# Reading the interface of a DinB minibinder

The target is the damage-inducible protein DinB from Pseudomonadota.

Target sequence: MGDLSHPALSGAKGRKMSLPDLFPSLFRYKAWADEELHALAAALDGDAHPDKRHLAIRILNHIHVVDRIFAGNLTGRPHGYAGTNTPGTPEAAELLAAVRETDAWYIGYASGLSEAELAEDLDFTFTDGGHGRMSRAEMLMQVITHGGYHRGAVGRILAECGLQPPRDIYTRFLHDSEPSRRAAG

Starting minibinder sequence: MSAAEFMKRFFEKVKPIIEENGLNYKIVLQKKSALLMLKAKSLDNVEKQMKGLEEIKKIFEEEAEKYGMKIVLASVKQEAYGPMAAFIVLK

Backbone model:
Amino acid sequence: MGDLSHPALSGAKGRKMSLPDLFPSLFRYKAWADEELHALAAALDGDAHPDKRHLAIRILNHIHVVDRIFAGNLTGRPHGYAGTNTPGTPEAAELLAAVRETDAWYIGYASGLSEAELAEDLDFTFTDGGHGRMSRAEMLMQVITHGGYHRGAVGRILAECGLQPPRDIYTRFLHDSEPSRRAAG
Amino acid sequence: MSAAEFMKRFFEKVKPIIEENGLNYKIVLQKKSALLMLKAKSLDNVEKQMKGLEEIKKIFEEEAEKYGMKIVLASVKQEAYGPMAAFIVLK
Repeated sequence: MGDLSHPALSGAKGRKMSLPDLFPSLFRYKAWADEELHALAAALDGDAHPDKRHLAIRILNHIHVVDRIFAGNLTGRPHGYAGTNTPGTPEAAELLAAVRETDAWYIGYASGLSEAELAEDLDFTFTDGGHGRMSRAEMLMQVITHGGYHRGAVGRILAECGLQPPRDIYTRFLHDSEPSRRAAG
Repeated sequence: MSAAEFMKRFFEKVKPIIEENGLNYKIVLQKKSALLMLKAKSLDNVEKQMKGLEEIKKIFEEEAEKYGMKIVLASVKQEAYGPMAAFIVLK
């Protein structure tokens, strides 16, 4: 049984990111991107832009539902969804609270995975009843890429409403959150 | 009082706290809603920044009640990328 813990951190420079460390980094990025985007969507003037505000929240809810579906599939637990969105549209603040909880879960889940666990294939059932089989790493990448695709669509909606979209860029996240590792030298 | 007038007044009231704690800000003003977002400029003083953000949140809640504004979001959160906050009102 072991336990192979990695060595103590050095004080000279930050360590290079290993492949297992990439997924927690990507999910911290997703959580960072979700915070600003949800705040801007919640702030949209529903009287001036009712259809666009509604659509923005529907897209954000779709991301969240798919995130929950994959969390269930990654753990073998039922997620309870019949499709990839819900009939009702949640209130913006309630959705953000749920998204925060799920983002925190993904960061913790990804942080606990070894390289072997990332490579493990899992079987699951899609919401339409079809069979799926993907490695855990592929499933995590699906969550990341699916989120990015749809966050871009919400950013476009914000721009059409006269709001500046978030600078939703992984390189920005890395340089803001880990400035000492990014310094020359 | 409009949401925009409220947010401008609130911002001026908390601006010393924002500056003292090294926080960046973004303000979005619309006809019936207003948003203030705050983010730490650096990770040097996380504990102090969190206390400053919680003080700002308390002021926000008190002022929104005083002027009859609906609070949509009043959030302070510490993340790996630093302390941040978002405050949204509707009129």

All structures and binding changes described here are computed predictions, not laboratory measurements.

## The binder's sheet and neighbouring loops

What is the net effect on predicted binding of the swap A86F in the starting binder? A large gain. On the binder's fourth strand, A86 only grazes target A39, whereas F86 rests against E35, E36 and A39 of a target helix. The ring probably fills space that a methyl group leaves empty. This design becomes the incumbent, the best so far and the base for further swaps.

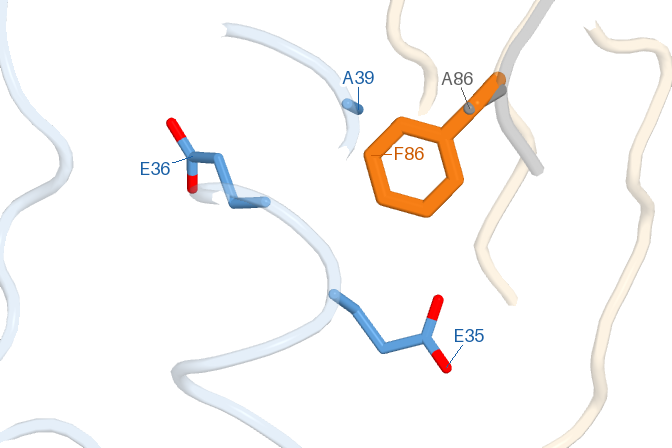
A86F beside target E35, E36 and A39, with the old side chain gray, the new one orange and target residues blue. Each close-up shows one of several predicted models, with close polar atoms joined by dashes; only those that persist from model to model count as bonds in the text.

With E79T, would you expect a stronger or weaker binder? Weaker, in the prediction, so the incumbent stays. Neither side chain at this loop position holds a steady contact with the target. Binder K77 gains a salt bridge to target E35, and binder Y81 gains hydrogen bonds to the backbone of target A31 and W32, so the contacts do not explain the loss.

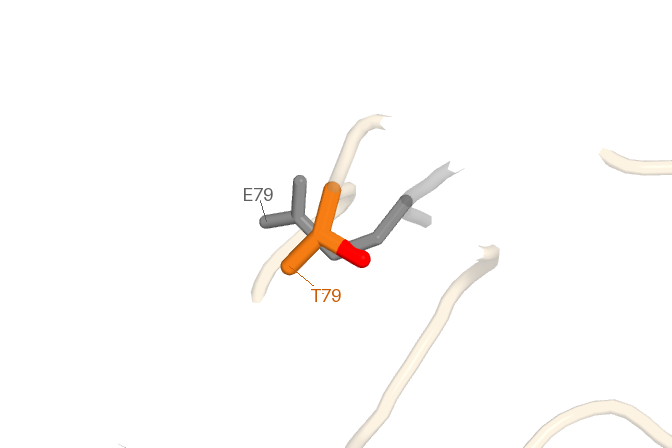
E79T, with no target residue near enough to draw.

Is a colleague right to expect poorer binding from S33F and M37K together? Yes, predicted binding is far poorer, and both are dropped. On the binder's second strand, S33 hydrogen-bonds to the backbone of target A43, and M37 lies against target E36. The variant cannot be placed reliably on the target. Phenylalanine lacks serine's hydroxyl and lysine adds a charge, but this design cannot separate their effects.

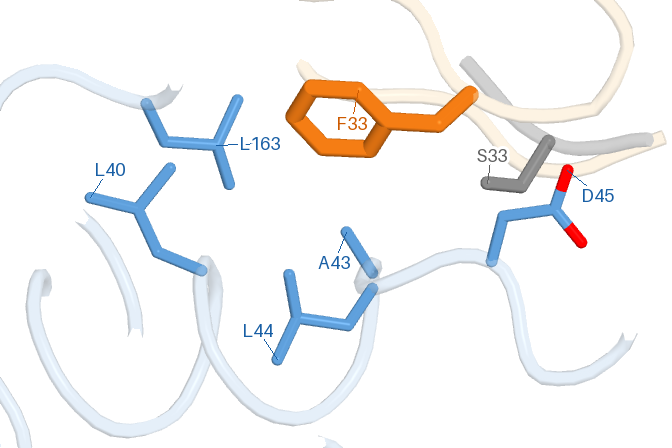
S33F among target L40, A43, L44, D45 and L163.

What does Y81S do to modelled binding overall? It has about no net effect. The binder's loop tyrosine lies against target W32, F173 and S177, while serine hydrogen-bonds to W32 and touches D176 and S177. New contacts elsewhere, including a hydrogen bond from binder K26 to target Q164, may help offset the missing ring. The incumbent keeps Y81.

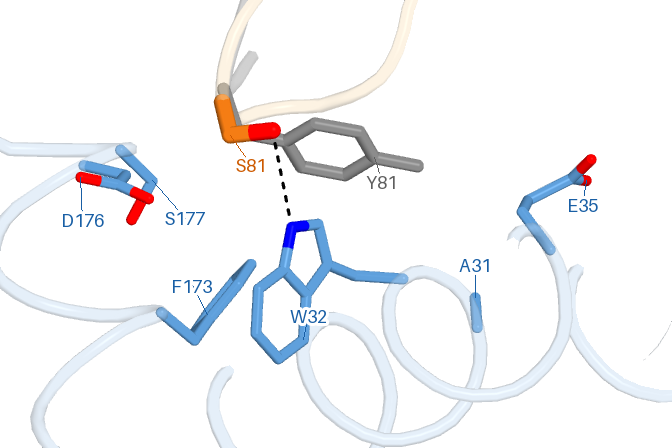
Y81S with target residues including W32, F173, D176 and S177.

Would you call the M84L design stronger or weaker? It is predicted to be stronger. In the incumbent, M84 on the fourth strand has no lasting target contact, but leucine settles against target E35. A less flexible side chain may sit more steadily on the glutamate's carbon stem. Although binder L73 loses touch with target L96, this design is the new incumbent.

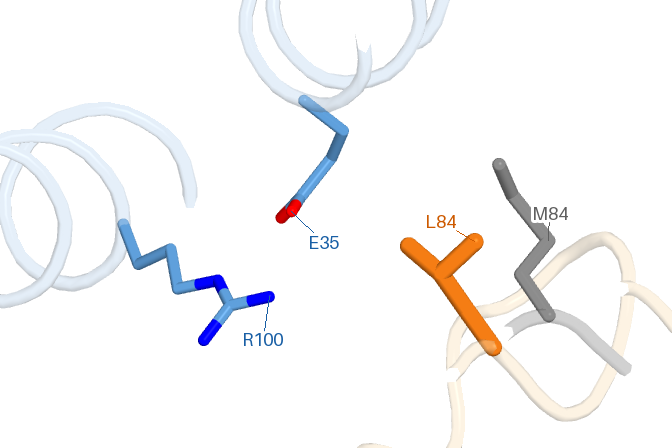
M84L beside target E35 and R100.

## Facing the target helix from E35 to A43

A colleague suspects that F86R weakens binding; does the prediction agree? Yes, and by a wide margin. Binder F86 covers target E35 and A39, while the arginine variant has no dependable bound arrangement. Pairing arginine with E35 looks attractive, but burying a charge against A39 probably costs too much. F86 stays.

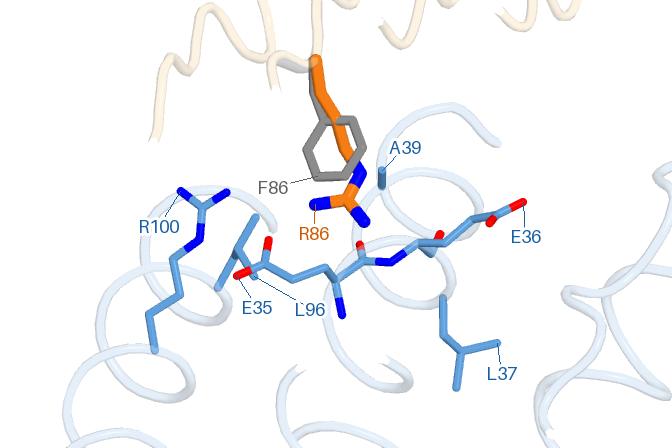
F86R laid onto the earlier design's pose, near target residues including E35, A39, L96 and R100.

Where does L35I leave predicted binding on balance? At a large loss, so the swap is discarded. From the binder's second strand, L35 nestles against target A39, L40 and A43. With isoleucine, the binder's placement becomes uncertain. The two side chains are similarly greasy, but isoleucine branches closer to the backbone, which suggests that this patch is selective about shape.

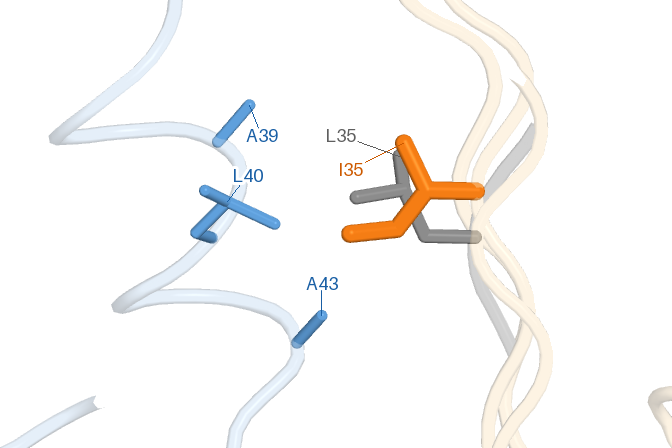
L35I facing target A39, L40 and A43.

If M37E is made, is the binder likely to be stronger or weaker? Far weaker, by the computation. Binder M37 spans target E36 and L40, and no trustworthy complex emerges with glutamate in its place. An acid would plausibly repel E36 while offering L40 a poor nonpolar partner. The incumbent keeps its methionine.

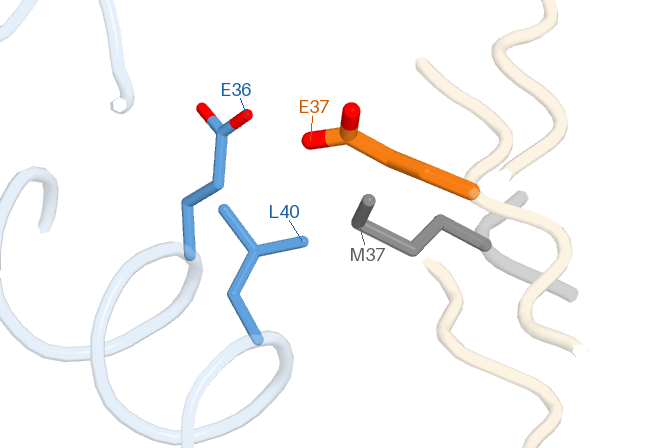
M37E next to target E36 and L40.

## Across the binder's strands

Is it true, as a colleague thinks, that K77Y with E79T should bind more poorly? No, the pair is predicted to bind more strongly, and both swaps join the incumbent. On the third strand, Y77 leans on target R100 as lysine did, but without a positive charge. In the loop, T79 only brushes target E35, where glutamate brought like charges together. Binder V72 also gains contact with target A42, and binder L73 with target A93 and L96.

Relief of charge repulsion may contribute. However, E79T alone fares worse in an earlier design and K77Y is never tried alone, so neither can take sole credit.

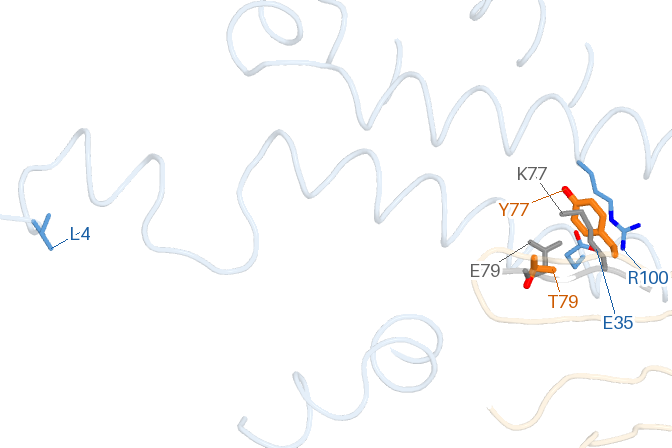
K77Y and E79T with target L4, E35 and R100.

What net change in binding would you predict for I27L? Essentially none is computed. Neither residue at this first-strand position keeps a contact with the target, which may be why the change in branching is tolerated. Binder S33 picks up target D45, while binder V72 lets go of target A42. The incumbent is unchanged.

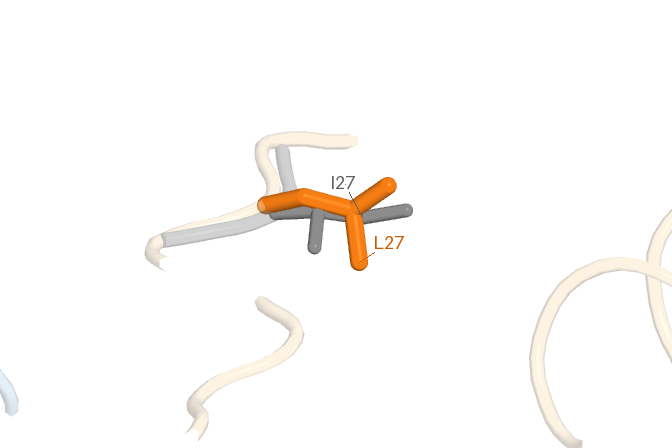
I27L, with no target residue within drawing distance.

Do S33T and L73I together make a stronger or weaker binder? Neither, as predicted binding is comparable. Binder T33 retains a hydroxyl and the hydrogen bond to the backbone of target A43. On the third strand, I73 touches target A42 and A93, where leucine touched A93 and L96. Some contacts fade, including the hydrogen bond from binder Q30 to target A43. The pair seems tolerated but is not carried forward.

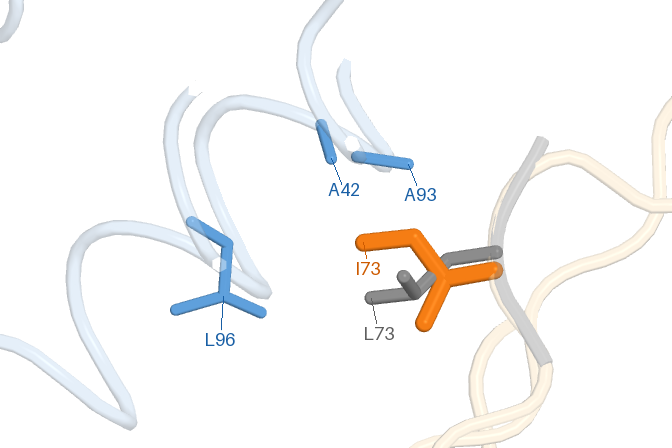
L73I beside target A42, A93 and L96.

Would you side with a colleague who expects F86N to bind less well? The prediction does, showing a large loss. Binder F86 presses on target E35 and A39, whereas asparagine makes only glancing contact with those residues and target R100. Binder M37 also loses target L40, and binder L73 loses target A93. A small polar amide apparently cannot replace the ring's broad surface, so F86 remains.

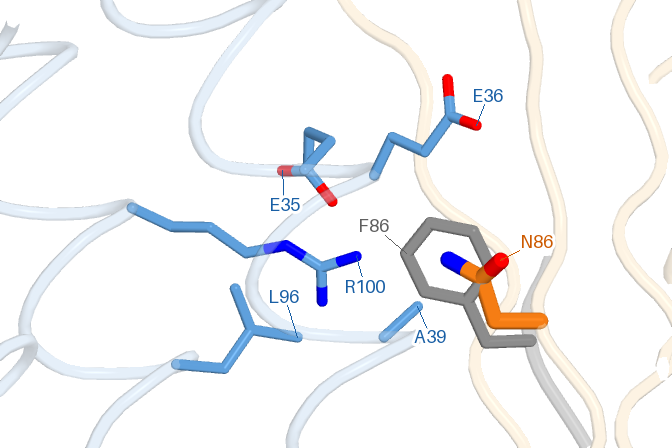
F86N among target E35, E36, A39, L96 and R100.

How does modelled binding come out after M37D? With a net loss, and the swap is set aside. Methionine's contacts with target E36 and L40 give way to a negative charge close to E36, and binder L35 slips off target A39 and L40. The penalty is milder than for M37E, but both suggest that this site prefers an uncharged, hydrophobic side chain.

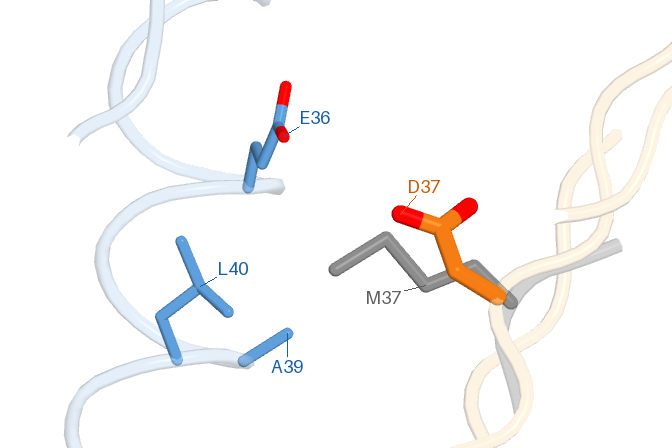
M37D near target E36, A39 and L40.

Should L73W strengthen or weaken the binder? It weakens predicted binding greatly. Binder L73 fits against target A93 and L96, but the tryptophan variant finds no convincing position on the target. Since isoleucine is tolerated here alongside S33T, the bulky indole may simply need more room than is available. L73 is retained.

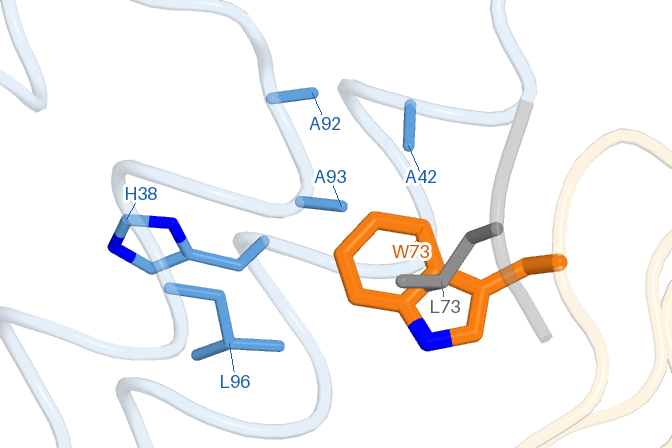
L73W with target H38, A42, A92, A93 and L96.

## The fourth strand and the binder's 30–33 segment

A colleague expects L90K to reduce binding; what is your opinion? The prediction disagrees and favors the variant, which becomes the incumbent. Neither leucine nor lysine at this fourth-strand position steadily touches the target. Binder S33 gains a contact with target D45, but the contacts give no direct explanation for the improvement.

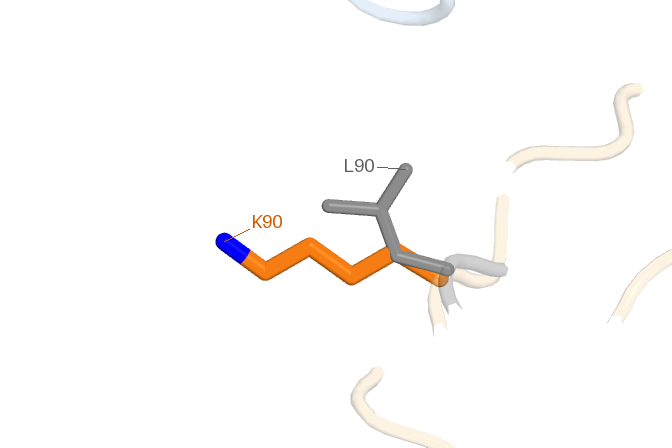
L90K, with no target residue close enough to show.

What is the combined effect of Q30N and F86M on predicted binding? A large net loss, so neither is kept. In its loop, binder Q30 hydrogen-bonds to the backbone of target A43 and D45 and lies against target L44, D45 and L163. The shorter asparagine merely skims A43 and L163. Binder M86 keeps the ring's contacts with target E35 and A39 but loses the one with L96, while binder L35 and M37 both leave target L40. Either swap, or both, could be responsible.

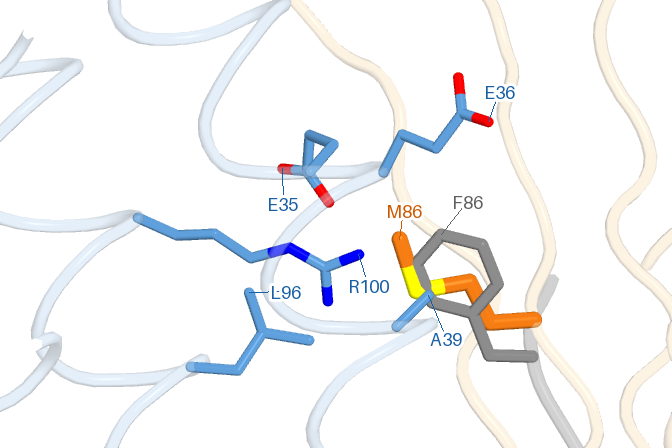
F86M among target E35, E36, A39, L96 and R100.

Is a colleague justified in thinking that S33P binds more poorly? Yes, it is computed to bind far more poorly, and S33 stays. Serine hydrogen-bonds to the backbone of target A43 and touches target D45, whereas proline only rests on A43. Binder Q30 also loses its hold on target L44 and D45. Proline has no hydroxyl and constrains the backbone, so it probably disturbs the neighbouring loop as well.

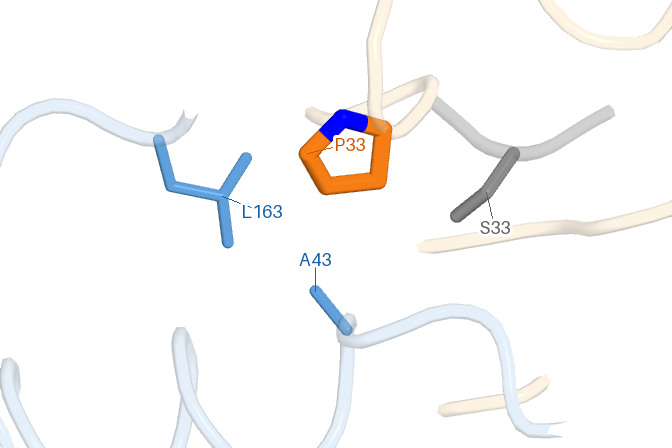
S33P near target A43 and L163, with the old binder laid onto the new pose.

## The whole interface

The best design overall carries K77Y, E79T, M84L, A86F and L90K. It has a confidently modelled interface and is predicted to bind far better than the start.

Its sequence: MSAAEFMKRFFEKVKPIIEENGLNYKIVLQKKSALLMLKAKSLDNVEKQMKGLEEIKKIFEEEAEKYGMKIVLASVYQTAYGPLAFFIVKK

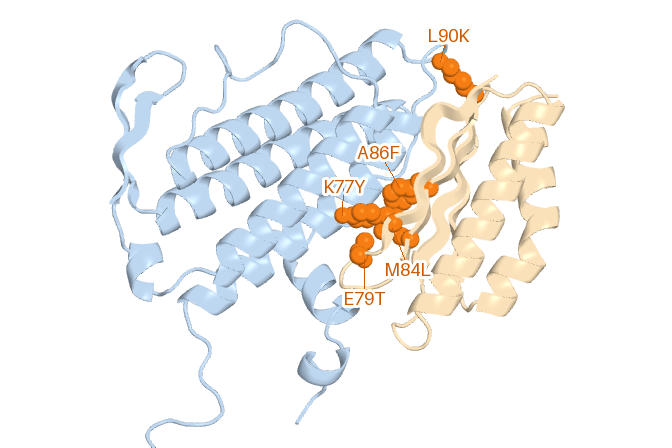
The final complex, with the target pale blue, the binder pale orange and side chains that differ from the start as orange spheres.

The predictions favor a binder that lays well-fitted hydrophobic side chains along the target helix from E35 to A43. The clearest preferences are phenylalanine at binder position 86, leucine at 35 and methionine at 37, with further help from leucine at 84. Binder position 73 suits a medium-sized aliphatic residue facing target A93 and L96.

Where that helix meets the target's L44–D45 loop, the favored design hydrogen-bonds to the backbone through binder Q30 and a small hydroxyl-bearing residue at 33. Near target R100 and E35, the neutral binder pair Y77 and T79 is preferred to the charged originals. Binder K90 helps for unclear reasons, and position 81 accepts serine as well as tyrosine.

The predictions argue against giving the binder an acid at 37, arginine or a small side chain at 86, isoleucine at 35, tryptophan at 73 or proline at 33.